The target is a bacterial GIY-YIG nuclease family protein.

Target sequence: MHYEQISSLEEFLSQVEKRLLDPEQRVSVSFPATATAPWDADALAHANTSILKSVSGSANVYAIFTGECGEAERSLRYFGKTTRKLARQRIRNHLFRKSEQTGSKLAEVLAHTTGGGTVEIAWIEVHPESLRNYLEEELIIRHPEADWNRENGRKTNTSSEALGLALEDTAT

Starting binder: MSEEEREAHRRDRNGVAQALWGLELEAEQLSDDVLLRFVRVAQRAAEGEEEARRLARRALAILRREYERRRRERARRSQ

The two are predicted to dock like this:
């Protein structure tokens, strides 16, 4: 079966993409030293109350970006989805809190912030809310560079080669 | 040892402890880029105090095991 109105849906996808990837829509996530050494999820959530309030009841699709210490360039890392009702909890659990659920991005956040890097997030509300599923899937397909999405995380041979070389360097 | 060197060692110890926490949870789910970043954190910590060296050895053991698992998977798929 072929959906004859697919061009309208693809246009909506492109509009969502443009909004999520607009540098002016990105919000910096705060990782103060007093909350990261040792890591304190409650203190981190408190330091980011304005972000968590803004996503609550409002976010359906979101994107995570990282930057290296002292650099202006940001790298797209991840697309995620949530119901608006659960957005605060889901984003908090990705960024700050260890979760028993698979798919949390906390380890990736730790890896970048421990090196002095930055984390930014952008989000969008979509209607109907069920479109979040289509949008997230298609955004991941369009953006293989989003390597925190499991579909993409092992596709780069450059990182695999560098990992092997670094591990050989640790052998005595 | 200067105060700056002591501070750097404390940061490296805390960094490898945080890395170990993430690795013990879900090393198999992490990208090669993230694993590489954790190797570099562990390498710096391995040059520090005994506690940091012990944590670094644990982190590197997990990292090496996961790297070898990925290598075997790639070899199996190419057959």
């Amino acid at each position: 079966m072929h959906y004859e109105q697919i061009s309208s849906l693809e246009e909506f996808l492109s509009q969502v993409e443009k909004r999520l990837l607009d540098p002016e829509q990105r919000v910096s996530v705060s990782f103060p030293a007093t909350a990261t050494a040792p890591w304190d999820a409650d203190a981190l959530a408190h330091a980011n109350t304005s972000i968590l309030k803004s996503v609550s009841g409002s976010a359906n699709v979101y994107a995570i970006f990282t930057g290296e210490c002292g650099e202006a360039e940001r790298s797209l890392r991840y697309f995620g989805k949530t119901t608006r009702k659960l957005a605060r909890q889901r984003i908090r659990n990705h960024l700050f809190r260890k979760s028993e659920q698979t798919g949390s991005k906390l380890a990736e956040v730790l890896a970048h912030t421990t090196g002095g890097g930055t984390v930014e997030i952008a989000w969008i509300e979509v209607h109907p809310e069920s479109l979040r599923n289509y949008l997230e899937e298609e955004l991941i397909i369009r953006h293989p560079e989003a390597d925190w999405n499991r579909e993409n995380g092992r596709k780069t041979n450059t990182s695999s080669e560098a990992l092997g070389l670094a591990l050989e360097d640790t052998a005595t | 040892m200067s105060e700056e060197e002591r501070e750097a060692h404390r940061r490296d110890r805390n960094g490898v402890a945080q890395a170990l926490w993430g690795l013990e949870l879900e090393a198999e789910q992490l990208s090669d880029d993230v694993l590489l970043r954790f190797v570099r954190v562990a390498q710096r910590a391995a040059e520090g105090e005994e506690e940091a060296r012990r944590l670094a050895r644990r982190a590197l053991a997990i990292l090496r095991r996961e790297y070898e698992r990925r290598r075997r998977e790639r070899a199996r798929r190419s057959q």

All structures and effects described here come from computational prediction, not measurement, and real binding may differ.

## Tyrosine at 25

The first mutant has tyrosine in place of Leu25, a residue in the binder's first helix that rests against target Lys98. Predicted binding is essentially unchanged, so the starting design remains the incumbent. Tyrosine leans on the same lysine, and its larger ring apparently adds little.

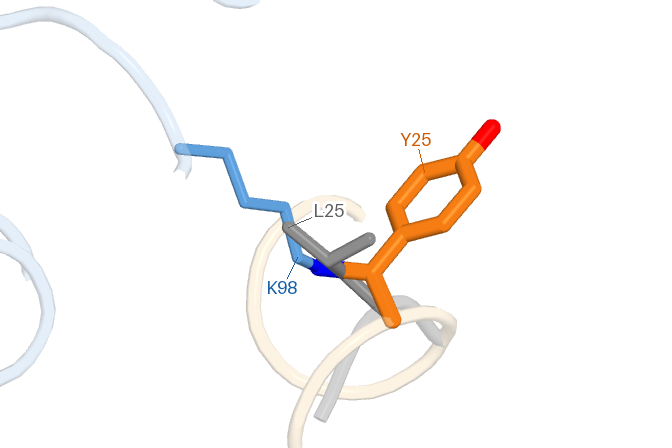
Tyrosine in place of Leu25 near Lys98, with the old binder overlaid on the new pose, the old side chain gray, the new one orange and target residues blue. Here and below, any dashes link polar atoms that lie close in one sampled model; the description keeps to bonds found in a majority of the models.

## Aspartate at 26, glutamate at 33

Aspartate goes in place of Glu26, which grazes target Gly103, and glutamate in place of Asp33, which forms a salt bridge with target Arg77 from the second helix. The mutant scores level with the incumbent and is set aside. Asp26 has no lasting partner, and Glu33 loses the bridge while staying near the like-charged target Asp147. That bridge seems dispensable.

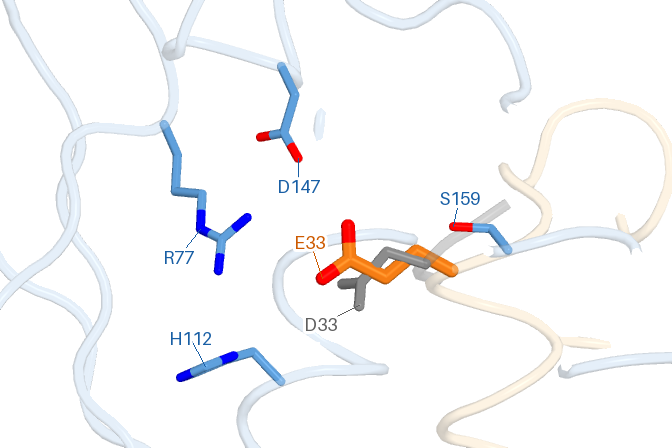
Glutamate in place of Asp33, with target Arg77, His112, Asp147 and Ser159.

## Leucine at 22

Next comes leucine in place of Gly22, in the first helix, where the binder only brushes target Ala107. This mutant is superior by the score and becomes the incumbent. Leu22 packs against target Ala107 and Leu110, probably filling a hydrophobic space that glycine leaves empty. Leucine also generally suits helices better.

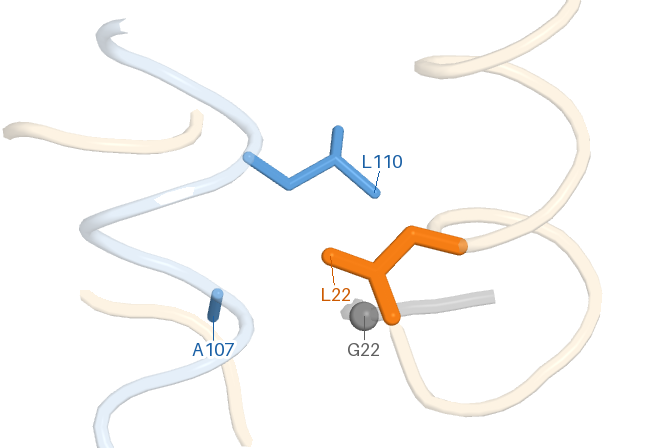
Leucine in place of Gly22, with target Ala107 and Leu110.

## Arginine at 25

This mutant puts arginine in place of Leu25, the neighbor of target Lys98. The edit is predicted to weaken binding and is dropped. Arg25 finds no stable contact, plausibly because its positive charge and the lysine's repel each other.

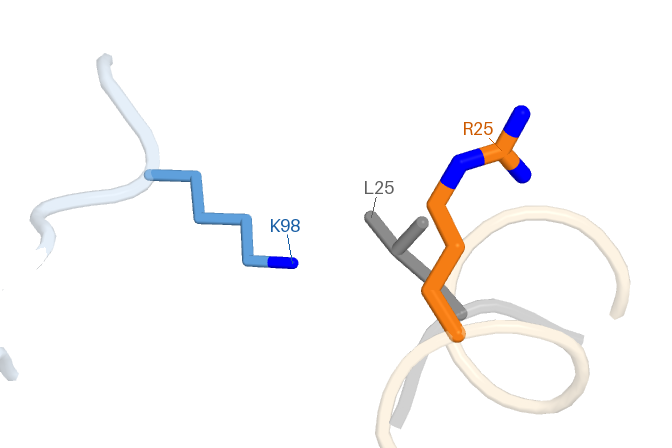
Arginine in place of Leu25, with target Lys98.

## Glutamine at 14

Glutamine stands in place of Asn14, which lies against Ala37 in a target loop. The score hardly moves, and Asn14 stays. The longer amide gives up that contact and just reaches target Ala33, suggesting that little depends on this spot.

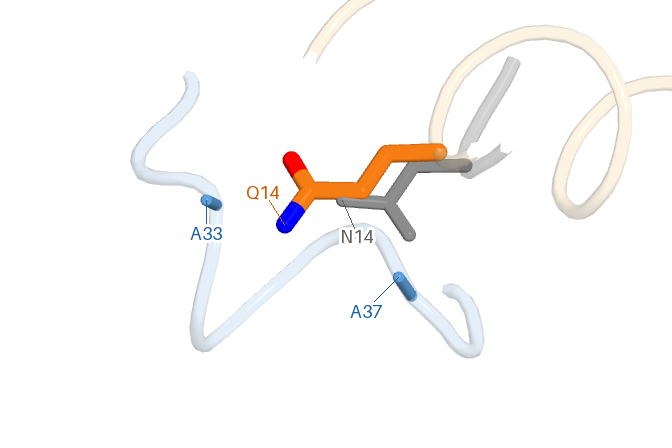
Glutamine in place of Asn14, with target Ala33 and Ala37.

## Glutamate at 25, aspartate at 49

Here glutamate goes in place of Leu25, beside target Lys98, and aspartate in place of Glu49, a loop residue with no regular target contact. Predicted binding is improved, and both edits enter the incumbent.

Glu25 forms a salt bridge with Lys98, binder Trp21 gains packing and a backbone hydrogen bond with that lysine, and Asp49 still has no partner. Charge pairing would fit the tyrosine and arginine results, though neither of these two edits is tested alone.

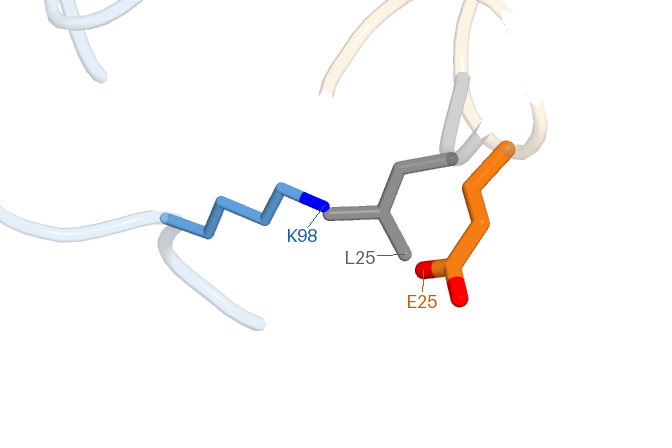
Glutamate in place of Leu25, with target Lys98.

## Threonine at 32

The edit is threonine in place of Asp32, which sits against target Ser159 and Ser160 at the start of the binder's second helix. It scores about the same and is not kept. Thr32 retains both contacts and adds target Leu163, so a negative charge looks unnecessary here.

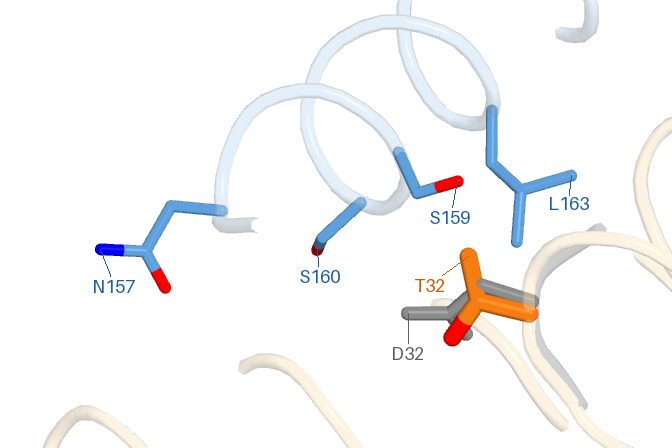
Threonine in place of Asp32, with target Asn157, Ser159, Ser160 and Leu163.

## Phenylalanine at 19

Phenylalanine is tried in place of Ala19, which is in faint contact with target Leu110. The mutant scores below the incumbent and is discarded. Phe19 reaches target Thr114, but binder Asn14, Gln18 and Trp21 each lose a packing contact. The ring may be bulky enough to nudge the first helix out of position.

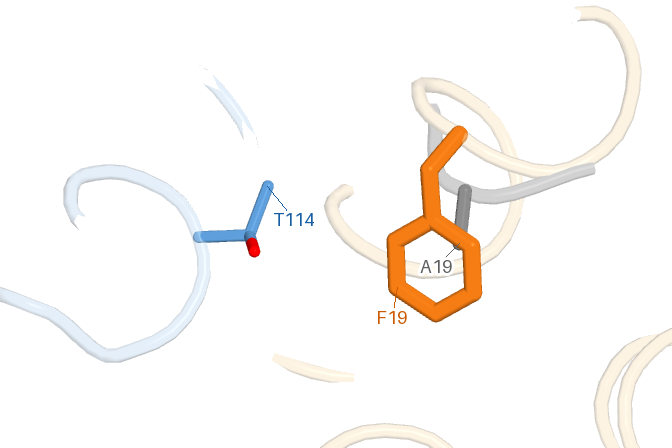
Phenylalanine in place of Ala19, with target Thr114.

## Tryptophan at 37

This mutant carries tryptophan in place of Arg37 in the second helix. Although close to the positive target Arg77, the old residue forms a salt bridge with target Glu68, hydrogen-bonds to His112, and packs against Ala111 and His112.

The edit is expected to reduce affinity sharply, so Arg37 stays. Trp37 retains only Ala111, and the binder's Glu25 salt bridge disappears too. The site probably needs arginine's reach and charged tip, which an aromatic ring cannot supply.

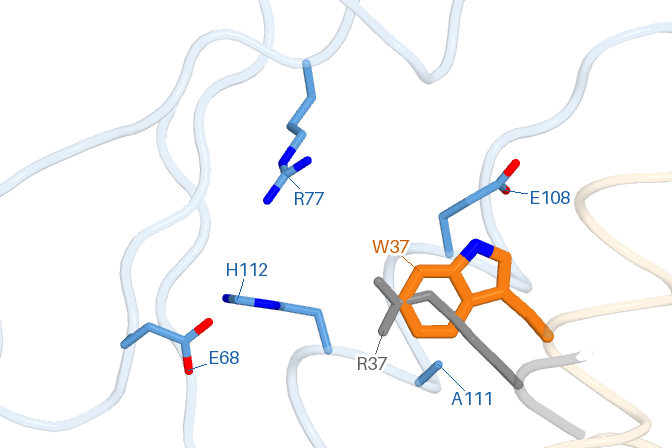
Tryptophan in place of Arg37, with target Glu68, Arg77, Glu108, Ala111 and His112.

## Methionine at 38, phenylalanine at 67

Methionine goes in place of Phe38, which covers target Leu110 and Ala111, and phenylalanine in place of Tyr67, which meets target Leu163, Gly164 and Leu167 from the third helix. The pair is far inferior by the score, and neither edit is retained. Met38 only skims Leu110, while Phe67 keeps all three partners. Lost packing at 38 is the likelier cause, but the missing tyrosine hydroxyl could also matter.

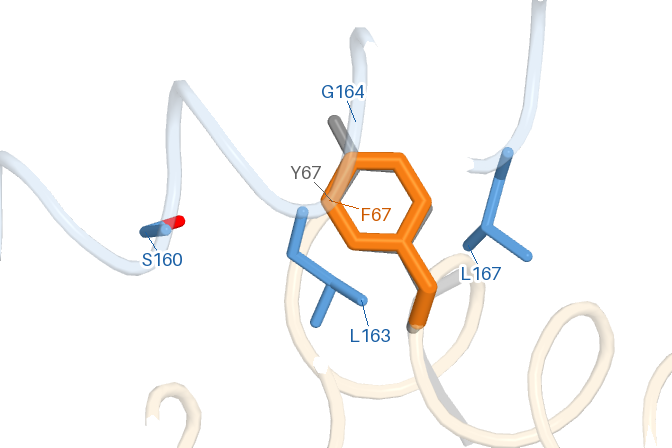
Phenylalanine in place of Tyr67, with target Ser160, Leu163, Gly164 and Leu167.

## Methionine at 22, asparagine at 32

The edits are methionine in place of Leu22, now touching target Lys98, Ala107 and Leu110, and asparagine in place of Asp32, beside target Ser159 and Ser160. Predicted binding is reduced, and the incumbent stands. Met22 trades Lys98 and Leu110 for target Leu106, and Asn32 loses Ser160. Branched leucine may fit better than flexible methionine, but either edit could be responsible.

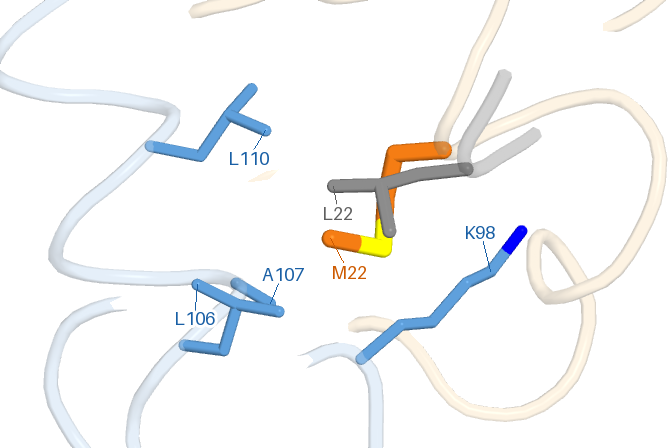
Methionine in place of Leu22, with target Lys98, Leu106, Ala107 and Leu110.

## Glutamate at 36, alanine at 63

Glutamate stands in place of Leu36, which lies on target Ala162 and Leu163, and alanine in place of Leu63, which grazes target Leu167. The mutant ties with the incumbent, which is kept. Both positions retain their contacts, and binder Arg40 gains a salt bridge with target Asp169. Glutamate's methylene groups may cover enough of the surface that leucine did.

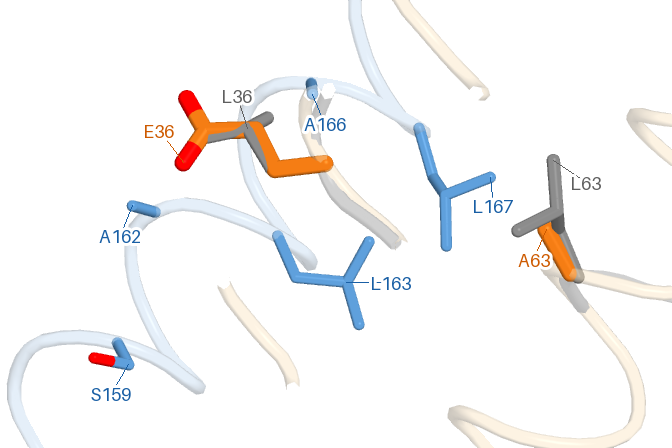
Glutamate in place of Leu36 and alanine in place of Leu63, with target Ser159, Ala162, Leu163, Ala166 and Leu167.

## Aspartate at 35, phenylalanine at 39

This mutant has aspartate in place of Leu35, which contacts target Leu163, and phenylalanine in place of Val39, which contacts target Ala166 and Leu167. It scores far below the incumbent and is dropped. The complex cannot be modelled reliably, so the new contacts are unknown. A charge against a hydrophobic surface, a large ring in a tight space, or both could be the cause.

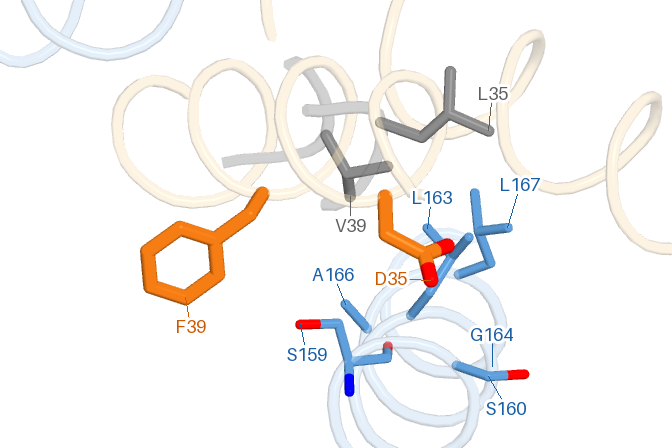
Aspartate in place of Leu35 and phenylalanine in place of Val39, overlaid on the earlier pose with target Ser159, Ser160, Leu163, Gly164, Ala166 and Leu167.

## Glutamate at 18, isoleucine at 60

Glutamate goes in place of Gln18, which hydrogen-bonds to the backbone of target Thr36 and touches Thr36, Leu110 and Thr114. It comes with isoleucine in place of Leu60, next to target Thr170. Together they are predicted to weaken binding, and neither is kept.

Ile60 holds Thr170 and adds target Leu167, whereas Glu18 loses Thr36 altogether. A carboxylate cannot donate a hydrogen bond as an amide does, which may explain the drop, though the edits are not separated.

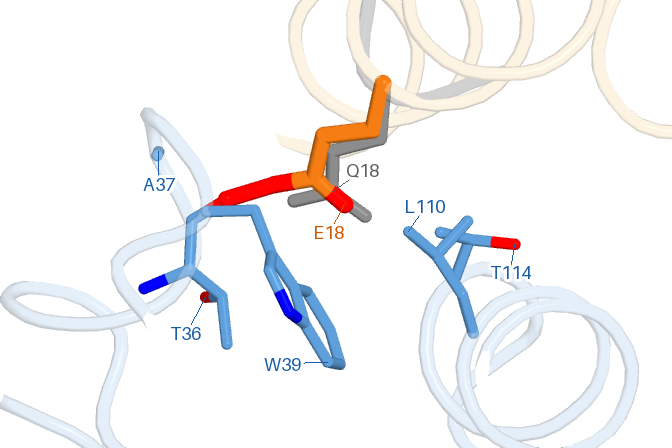
Glutamate in place of Gln18, with target Thr36, Ala37, Trp39, Leu110 and Thr114.

## Aspartate at 26

Aspartate in place of Glu26 is now tried alone, with the old residue resting on target Lys98. Predicted binding is unchanged, and Glu26 stays. Asp26 forms a salt bridge with the lysine, perhaps a redundant one since binder Glu25 already pairs with it.

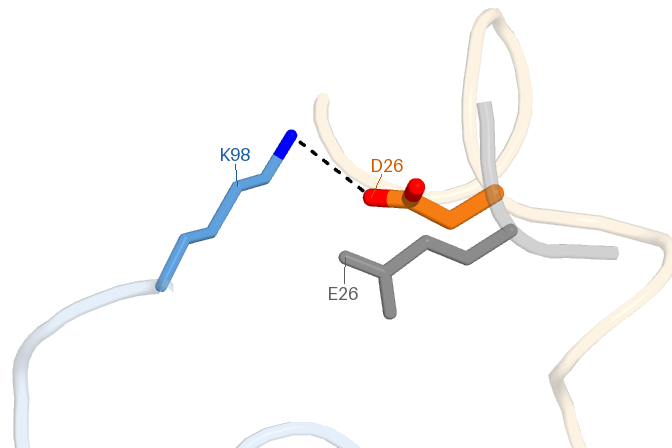
Aspartate in place of Glu26, with target Lys98.

## Asparagine at 18

This mutant has asparagine in place of Gln18, whose target partners are Thr36, Leu110 and Thr114. The edit is expected to enhance affinity and joins the incumbent. Asn18 lets go of Thr114 but hydrogen-bonds to the backbones of both Thr36 and target Trp39, while packing against Trp39 and Leu110. The shorter amide seems better placed to meet this stretch of backbone.

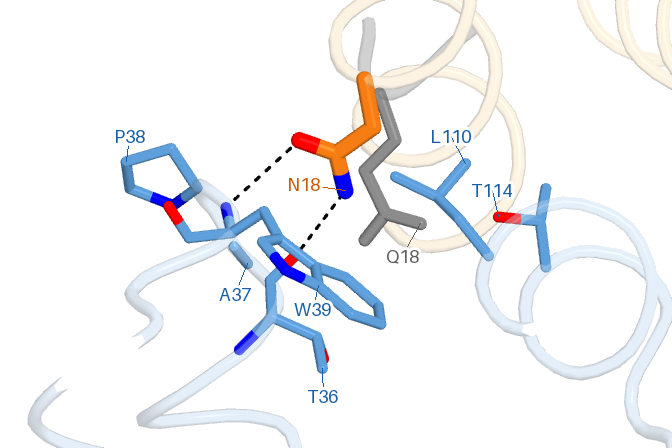
Asparagine in place of Gln18, with target Thr36, Ala37, Pro38, Trp39, Leu110 and Thr114.

## What the predictions favor

That last mutant is the best overall. It carries Asn18, Leu22, Glu25 and Asp49, scores far above the starting design, and has a confidently predicted interface.

Final binder: MSEEEREAHRRDRNGVANALWLLEEEAEQLSDDVLLRFVRVAQRAAEGDEEARRLARRALAILRREYERRRRERARRSQ

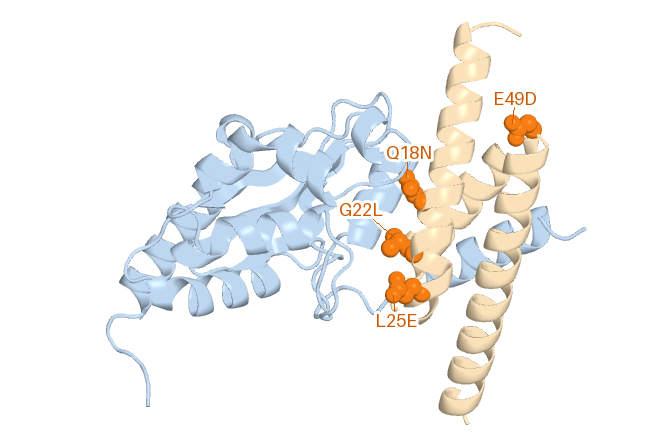
The final complex, with the target pale blue, the binder pale orange and the side chains that differ from the start as orange spheres.

On the binder's first helix, the predictions favor a short amide at 18 for the target's Thr36 and Trp39 backbone, and leucine at 22 for its Ala107 and Leu110. An acid at 25 appears to suit target Lys98, while binder Trp21 packs alongside.

On the second helix, they favor arginine at 37 for target Glu68 and His112. With less certainty, since the evidence comes from paired edits, they favor keeping Phe38 on target Leu110 and Ala111, and Leu35, Val39 and third-helix Tyr67 on the hydrophobic face around target Leu163 and Leu167.

Binder positions 14, 26, 32, 33, 36 and 63 tolerate some variation. The predictions argue against a positive charge at 25, a large ring at 19 or 37, and the combination of charge at 35 with bulk at 39.